Biochemist: The target is a fumarylacetoacetase-like C-terminal domain-containing protein from Bacteroidales.

Target sequence: MKVLVYGRTPDAPLSGNQRVDLMPDSAIIKDGKPFFVPPFSERWNYRVGIVARICRLGKNIGRKFAPRYVDAVGICLLTEPVDAMERAAAHNALLQAYEGAVILGDISRSEFGVAKVGDIELTLGDEIERIYDIVADASRYCTMKIGDLIVSSSIAGGTLEIGQELTGTIDGTPALTVRVR

Starting minibinder: SDPFFDDDMTDEEKRAAREAYRIIVDEYDRLGGVNDAFKAALLAVVKKYRREIMRGMFGDSEDDDEFSDEEIAEHIFQLMKSPEYREELRRAAQ

Backbone model:
Amino acid sequence: MKVLVYGRTPDAPLSGNQRVDLMPDSAIIKDGKPFFVPPFSERWNYRVGIVARICRLGKNIGRKFAPRYVDAVGICLLTEPVDAMERAAAHNALLQAYEGAVILGDISRSEFGVAKVGDIELTLGDEIERIYDIVADASRYCTMKIGDLIVSSSIAGGTLEIGQELTGTIDGTPALTVRVR
Amino acid sequence: SDPFFDDDMTDEEKRAAREAYRIIVDEYDRLGGVNDAFKAALLAVVKKYRREIMRGMFGDSEDDDEFSDEEIAEHIFQLMKSPEYREELRRAAQ
Repeated sequence: MKVLVYGRTPDAPLSGNQRVDLMPDSAIIKDGKPFFVPPFSERWNYRVGIVARICRLGKNIGRKFAPRYVDAVGICLLTEPVDAMERAAAHNALLQAYEGAVILGDISRSEFGVAKVGDIELTLGDEIERIYDIVADASRYCTMKIGDLIVSSSIAGGTLEIGQELTGTIDGTPALTVRVR
Repeated sequence: SDPFFDDDMTDEEKRAAREAYRIIVDEYDRLGGVNDAFKAALLAVVKKYRREIMRGMFGDSEDDDEFSDEEIAEHIFQLMKSPEYREELRRAAQ
């Protein structure tokens, strides 16, 4: 199982114009588990993402078929090691491979509704359309396998501080909780 | 869950889907791969087993009628380029 995270570069086409991070499944921590801040970076941020689970084996998936490849959607947090990223002379995939690079919320939620994390608000219906675009694009490069996670990152996020608790809801229903330690 | 059989398919529907899968695998082998002749064979199978293919491979959905037979055949044609997909389809066809 793999995780593909598409960044969001405004006004750029999806194919070939977005930062894409490929993460191991060990980078996921589940809802309710603490995020222990890794020692290799002092300053940490997060961004809010919408995550989808792949439910079928496919490659070269046409956009019209992409909805058939997703069976669950939810909120996630994408943590960022700010000063470590600033120091890197080149792209370093290890800076997105640590435990807690993806903090995964409940992914059994409806594809519709409003996701909230603090002041940040995302409409799931809008974000899922981008997920479908991502499925079609990513499947041109590698096989989509059952259990794979596709993440559409937003530009919205905040700082991570030790002692912080972050919560996310979908239409007021709890969907994600994490304590930063 | 099984990527080639939907949970609410009847035994009769599953048998029809498996027959369609078997024909696809047999035509791939006979025609020597993912080529124009194979694509024509796929379209014929899709026309004959459309409902069972859509339910088995892609799950039951209210929007199944959005897809033409040609679109379904083209999609399966692309999937058959994957050795991993072919292996799983052979298993389902047995």

Structural biologist: Every structure and change in binding discussed here is a computed prediction, with nothing measured at the bench.

Biochemist: The first mutant carries Glu66Asp and Phe67Trp in a binder loop. Glu66 hydrogen-bonds through its backbone to target Lys64, while Phe67 rests against target Lys64 and Phe65. Is this an upgrade?

Structural biologist: No, a large predicted downgrade. Both new residues keep those contacts, but binder Phe58 loses its backbone bond to target Arg56. The bulkier ring may shift the loop, though the contacts hardly explain so big a drop.

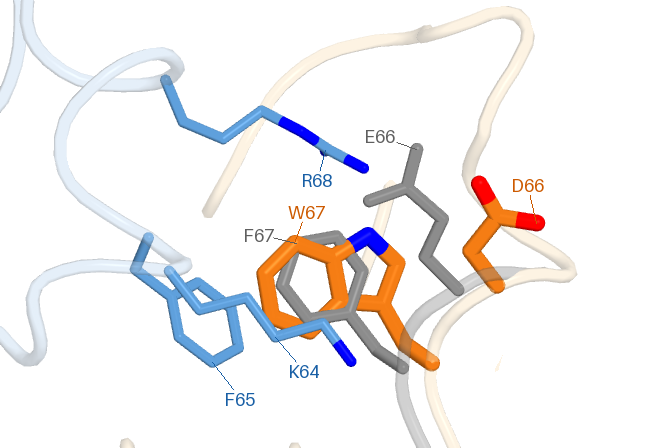
Phe67Trp and Glu66Asp beside target Lys64, Phe65 and Arg68, with old side chains gray, new ones orange and target residues blue. Here and below, any dashes link polar atoms that lie close in one sampled model; the text goes by what most predictions agree on, which may be fewer bonds.

Biochemist: How does Phe67Met with Glu71Tyr compare with the starting design in affinity? Glu71, in the binder's third helix, lies along target Lys64 and forms a salt bridge with it.

Structural biologist: It is predicted to fall far short. The mutant has no reliable placement on the target, so I can't describe new contacts. Removing an aromatic ring and a charge pair together may leave this patch poorly anchored.

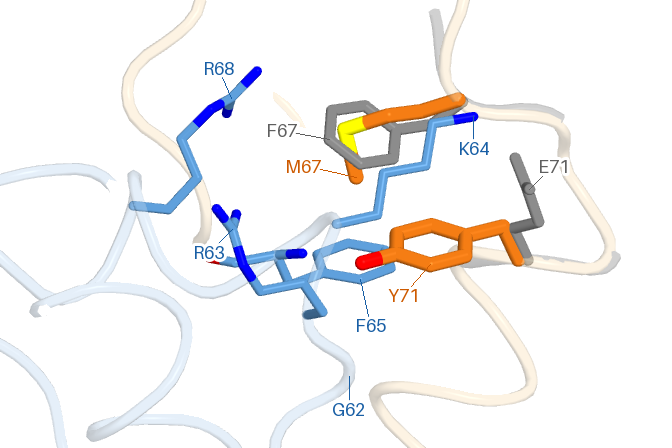
Glu71Tyr and Phe67Met overlaid on the earlier design's pose, near target Lys64, Phe65 and Arg68.

Biochemist: Predict what Leu79Gln and Glu88Val do to target engagement. Leu79, in the third helix, sits against target Gly58, and Glu88, in the fourth, against target Leu57.

Structural biologist: Probably stronger engagement, and this becomes the working design. Gln79 hydrogen-bonds to the backbone of target Lys59, and Val88 keeps the Leu57 contact, although binder Phe58 and Gly59 lose backbone bonds to target Arg68. An amide plausibly suits exposed loop backbone better than leucine does, but either substitution could contribute.

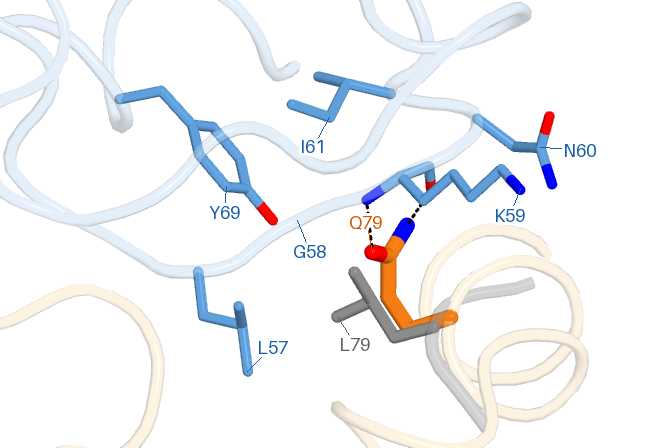
Leu79Gln beside the target loop from Leu57 to Ile61, and Tyr69.

Biochemist: If Glu66Phe and Phe67Ala went in, would the complex be more or less stable? Glu66 has its backbone bond to target Lys64, and Phe67 now touches target Lys64, Phe65 and Arg68.

Structural biologist: Less stable, by prediction. Phe66 keeps the backbone bond and covers those same residues, Ala67 only grazes the target, and binder Ile72 meets target Phe65. Apparently a ring next door does not make up for the one removed.

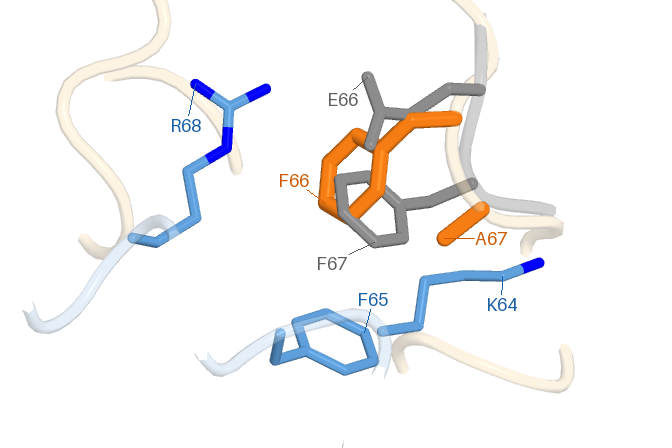
Glu66Phe and Phe67Ala near target Lys64, Phe65 and Arg68.

Biochemist: Is Gly59Ser with Phe67Asn an upgrade? Gly59, in the binder loop, only brushes target Arg56, and Phe67 sits as before.

Structural biologist: No, a steep downgrade in the prediction. Ser59 hydrogen-bonds to target Arg56 and binder Asp60 pairs with target Arg68, but Asn67 touches only target Phe65. Binder Phe58 and Glu66 lose their backbone bonds to the target. A small amide probably covers this surface poorly, and losing glycine may also constrain the loop.

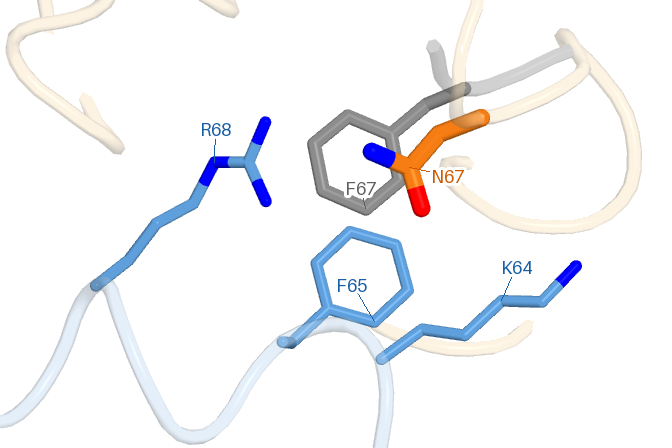
Phe67Asn near target Lys64, Phe65 and Arg68.

Biochemist: How does Glu62Asp with Glu71Asp compare with the working design? Loop residue Glu62 has no lasting target contact, while Glu71 has its salt bridge to target Lys64.

Structural biologist: The predicted affinities match closely, so the working design stays. Asp62 is also free of the target, while Asp71 keeps the bridge and touches target Phe65. Charge seems to matter more than length at 71.

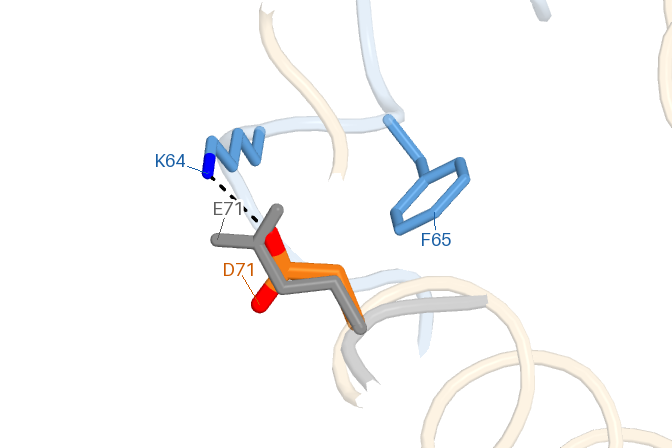
Glu71Asp beside target Lys64 and Phe65.

Biochemist: What do you expect from Phe58Leu and Lys81Phe? Phe58, in the second helix, leans on target Phe65 and Arg68 and bonds through its backbone to target Arg56. Lys81, in the third, makes no regular contact.

Structural biologist: Probably stronger engagement, and both carry forward. Leu58 nestles against target Phe65 and Tyr69, with backbone bonds to Arg56 and Arg68. Phe81 merely skims target Asn60, but binder Gln78 now bonds to that residue, binder Ser82 meets target Lys59, and binder Glu66 pairs with target Arg68. Binder Met57 loses its Arg56 bond. The gain may come from this wider resettling.

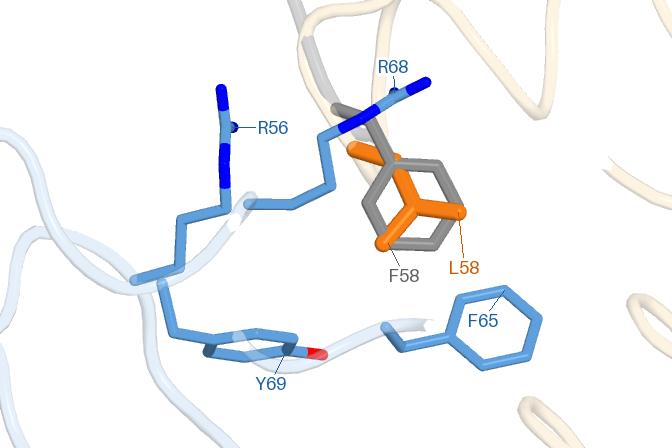
Phe58Leu among target Arg56, Phe65, Arg68 and Tyr69.

Biochemist: Would Met54Arg, Asp60Tyr, His75Phe and Phe81Ser make the complex more or less stable? Met54 grazes target Arg68, and Asp60 forms a salt bridge with it. His75, in the third helix, touches target Ile61 and Phe65 and hydrogen-bonds to Tyr69. Phe81 skims target Asn60.

Structural biologist: Much less stable, as modelled. Arg54 finds no steady partner and Ser81 hardly reaches the target. Tyr60 touches target Arg68 without the charge pairing, and Phe75 meets target Phe65 and Tyr69 without a hydrogen bond. Those polar losses are likely suspects, but the substitutions can't be separated.

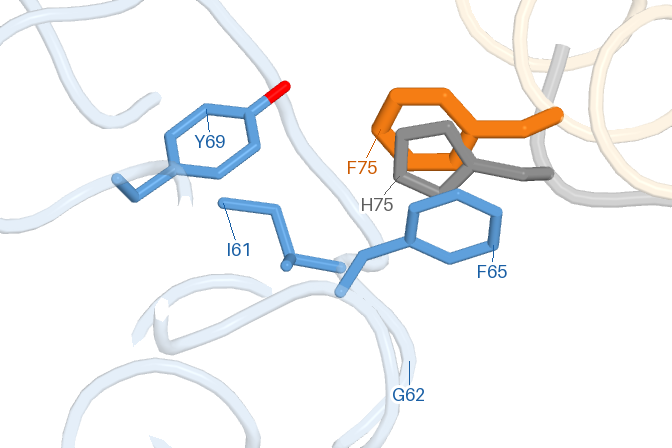
His75Phe near target Ile61, Gly62, Phe65 and Tyr69.

Biochemist: Is the combination of Met54Phe, Leu58Met, Glu66Asp and Gln78His an upgrade? Met54 grazes target Arg68, Leu58 sits on target Phe65 and Tyr69, Glu66 pairs with target Arg68, and Gln78 hydrogen-bonds to target Asn60.

Structural biologist: No, a predicted downgrade. Phe54 and Met58 both lean on target Arg68, but Met58 leaves target Phe65. Asp66 loses its salt bridge and His78 its hydrogen bond. New bridges from binder Asp63 and Asp64 to Arg68 apparently don't compensate.

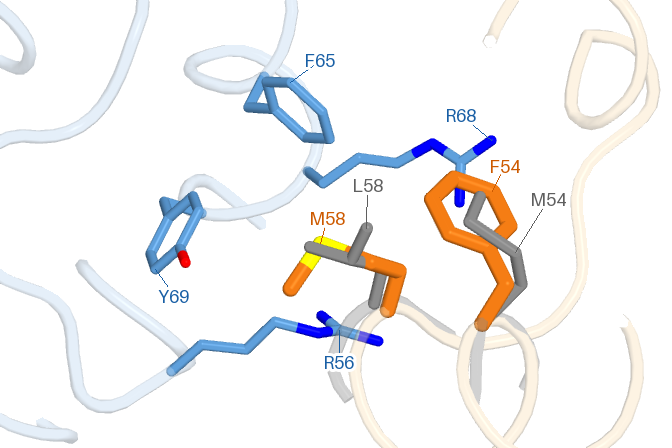
Leu58Met and Met54Phe near target Arg56, Phe65, Arg68 and Tyr69.

Biochemist: Binder Asp60 and Glu66 both form salt bridges with target Arg68. How does Asp60Glu with Glu66Leu compare in affinity?

Structural biologist: It falls short of the working design in the prediction. Glu60 drifts out of contact, and Leu66 keeps only the backbone bond to target Lys64. Binder Asp64 picks up Arg68, but the thinner acidic surroundings probably suit that arginine less well.

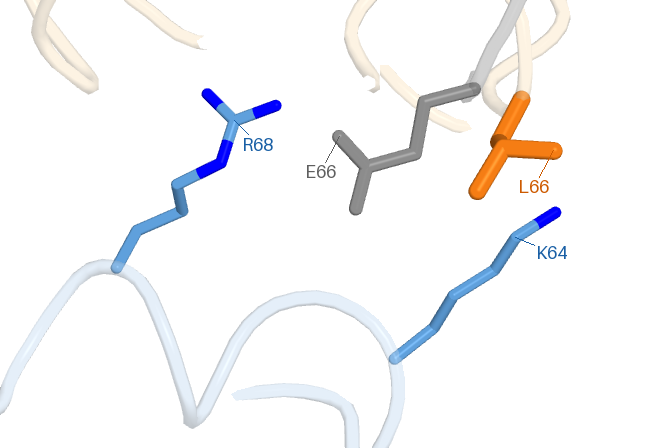
Glu66Leu near target Lys64 and Arg68.

Biochemist: Predict the consequence of Leu58Gln and Glu71Gln. Leu58 contacts target Phe65 and Tyr69, while Glu71 touches target Phe65 and pairs with Lys64.

Structural biologist: Probably far weaker engagement, with no trustworthy bound arrangement to inspect. One glutamine puts a polar group where aromatic rings need covering, and the other removes the lysine's countercharge. Either could be responsible.

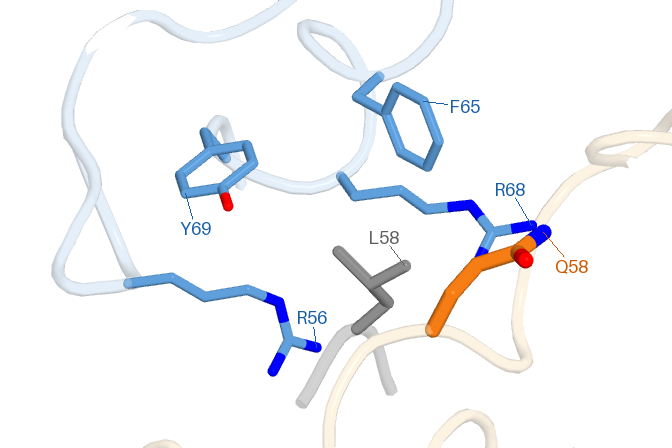
Leu58Gln overlaid on the earlier design's pose, near target Arg56, Phe65, Arg68 and Tyr69.

Biochemist: Would Leu58Phe, Ser61Gly, His75Gln and Gln78Gly make the complex more or less stable? Leu58 sits as before, and loop residue Ser61 has no steady contact. His75 hydrogen-bonds to target Tyr69, and Gln78 to target Asn60.

Structural biologist: More stable, by prediction, making this the working design. Phe58 covers target Phe65 and Tyr69, and Gly61 brushes target Arg68. Gln75 hydrogen-bonds to the backbone of target Asn60 and Gly62 while still touching Ile61 and Phe65. Gly78 bonds to Asn60 through its own backbone. Binder Asp63 and Asp64 take over from Glu66 at Arg68. A closer polar fit to the target loop may explain the gain, though no substitution is isolated.

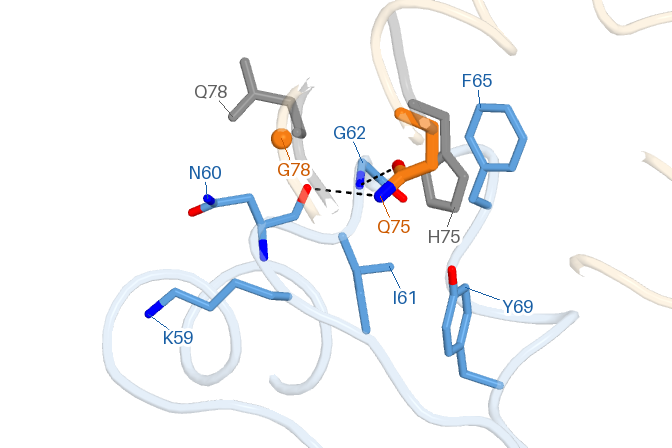
His75Gln and Gln78Gly beside target Lys59 to Gly62, Phe65 and Tyr69.

Biochemist: Is Gly59Trp with Glu71Met an upgrade? Gly59 makes a backbone bond to target Arg68, and Glu71 still pairs with target Lys64.

Structural biologist: No, a large predicted downgrade. Trp59 lies against target Arg56 without that backbone bond, and Met71 touches Lys64 but cannot pair with it. Binder Phe58 also slips off target Tyr69. This fits a need for acid at 71, though tryptophan may distort the loop too.

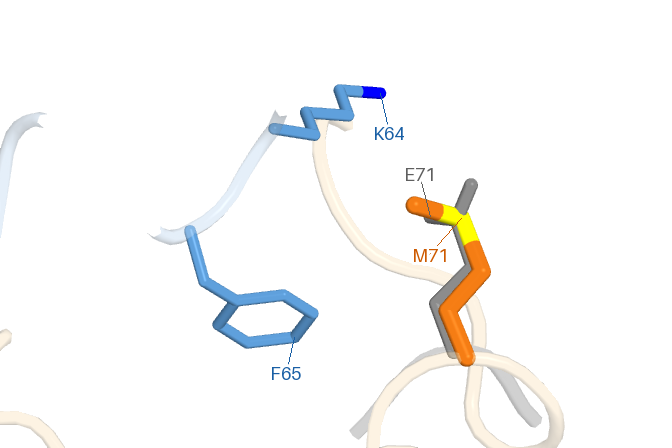
Glu71Met beside target Lys64 and Phe65.

Biochemist: How does Gln79Lys with Glu84Asp compare? Gln79 hydrogen-bonds to target Tyr69 and the Lys59 backbone. Glu84, in the fourth helix, lies along target Lys145 and pairs with it.

Structural biologist: Its predicted affinity falls short. Lys79 keeps the Tyr69 bond but switches to the backbone of target Leu57, and binder Gln75 loses its bond to target Asn60. Asp84 keeps the salt bridge with less packing. Lysine may fit this hydrogen-bond network less well than an amide.

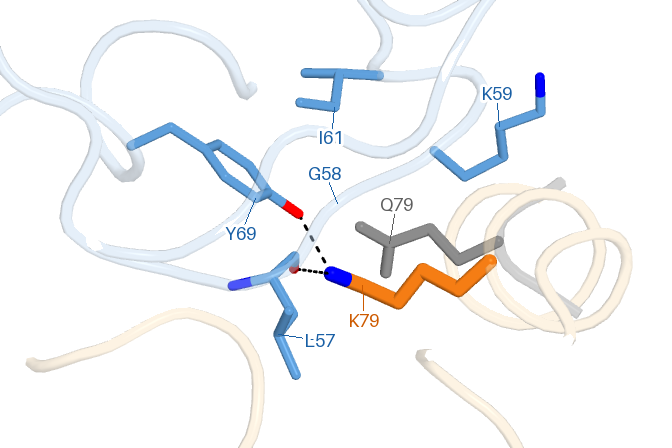
Gln79Lys near target Leu57, Gly58, Lys59, Ile61 and Tyr69.

Biochemist: What would Asp64Phe and Val88Leu do to engagement? Loop residue Asp64 pairs with target Arg68, and Val88 rests on target Leu57.

Structural biologist: Probably weaken it. Both new side chains make only glancing contact with those partners, and binder Gln79 loses its bond to target Lys59. The missing salt bridge is a plausible cause, and the larger leucine adds no packing in return.

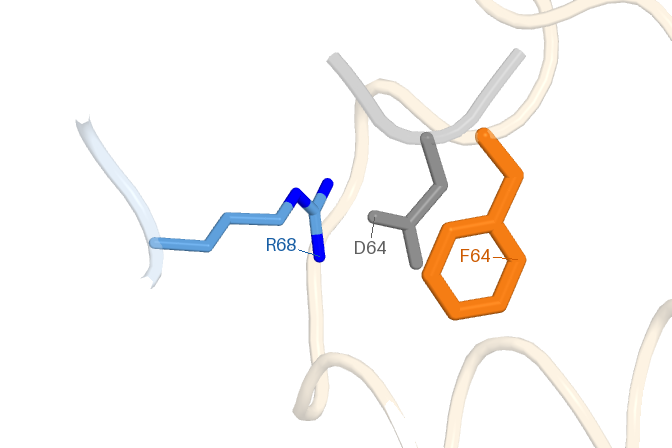
Asp64Phe beside target Arg68.

Biochemist: With Phe67Val and Glu84Arg, would the complex be more or less stable? Phe67 covers target Lys64 and Phe65, and Glu84 pairs with target Lys145.

Structural biologist: Far less stable, as computed. Val67 reaches only Phe65, and Arg84 sits against target Thr143, without the Lys145 pairing. Reduced coverage at one site and like charges at the other could both hurt.

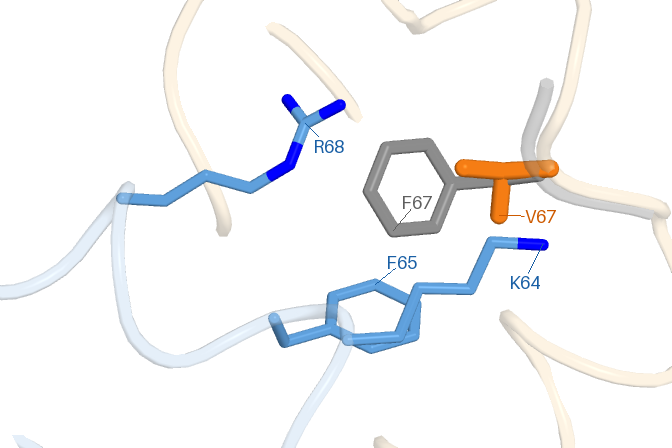
Phe67Val near target Lys64, Phe65 and Arg68.

Biochemist: Is Leu31Asn with Val88Glu an upgrade? Leu31, in the first helix, has no persistent target contact, and Val88 touches target Leu57.

Structural biologist: No, more of a predicted sidegrade, so neither is kept. Asn31 stays off the target, and Glu88 still rests on Leu57, presumably through its methylene groups. Since restoring glutamate seems to cost little, the earlier gain from Leu79Gln with Glu88Val probably owes more to Gln79.

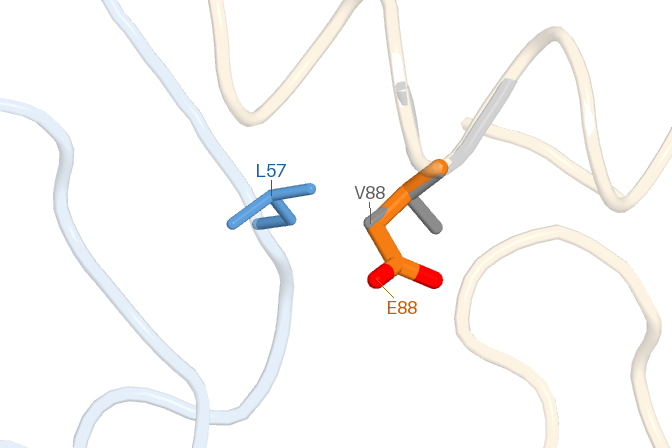
Val88Glu beside target Leu57.

Biochemist: How does Gln79Asn with Phe81Leu compare with the working design? Gln79 bonds to target Lys59 and Tyr69, while Phe81 skims target Asn60.

Structural biologist: It matches closely in predicted affinity and is not adopted. Asn79 preserves those hydrogen bonds, and Leu81 only brushes target Lys59 and Asn60. Either amide length seems to serve at 79, and the ring at 81 looks dispensable.

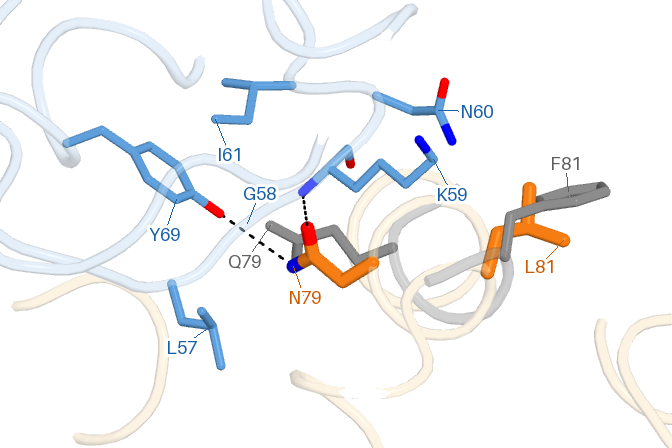
Gln79Asn and Phe81Leu near target Leu57 to Ile61 and Tyr69.

Biochemist: Which design comes out best overall?

Structural biologist: The working design, with Ser61Gly, His75Gln, Gln78Gly, Leu79Gln, Lys81Phe and Glu88Val, and position 58 back to phenylalanine. It is predicted to bind far better than the start, with a confidently modelled interface.

Final sequence: SDPFFDDDMTDEEKRAAREAYRIIVDEYDRLGGVNDAFKAALLAVVKKYRREIMRGMFGDGEDDDEFSDEEIAEQIFGQMFSPEYREVLRRAAQ

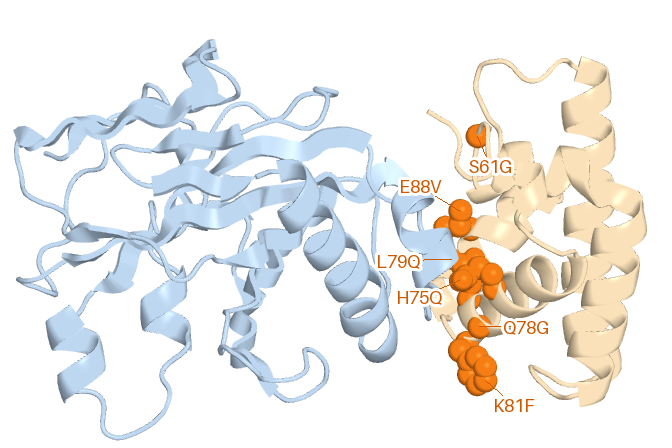
The whole final complex, with the target pale blue, the binder pale orange and side chains that differ from the start as orange spheres.

Biochemist: So what does this target want from a binder?

Structural biologist: The predictions favor hydrophobic cover for target Phe65 and Tyr69, with phenylalanine or leucine at binder position 58 and phenylalanine at 67. They favor acids facing the target's basic residues: glutamate or aspartate at 71 for Lys64, an acidic loop including Asp63 and Asp64 for Arg68, and Glu84 for Lys145. Along the target loop from Lys59 to Gly62, they favor hydrogen bonding from Gln75, the Gly78 backbone and an amide at 79. Binder Tyr85 and either valine or glutamate at 88 cover target Leu57.

They argue against replacing Phe67 or Gly59, removing or reversing those negative charges, and putting glutamine at 58, phenylalanine at 75 or lysine at 79. Every mutant combines substitutions, so each single-position preference remains an inference.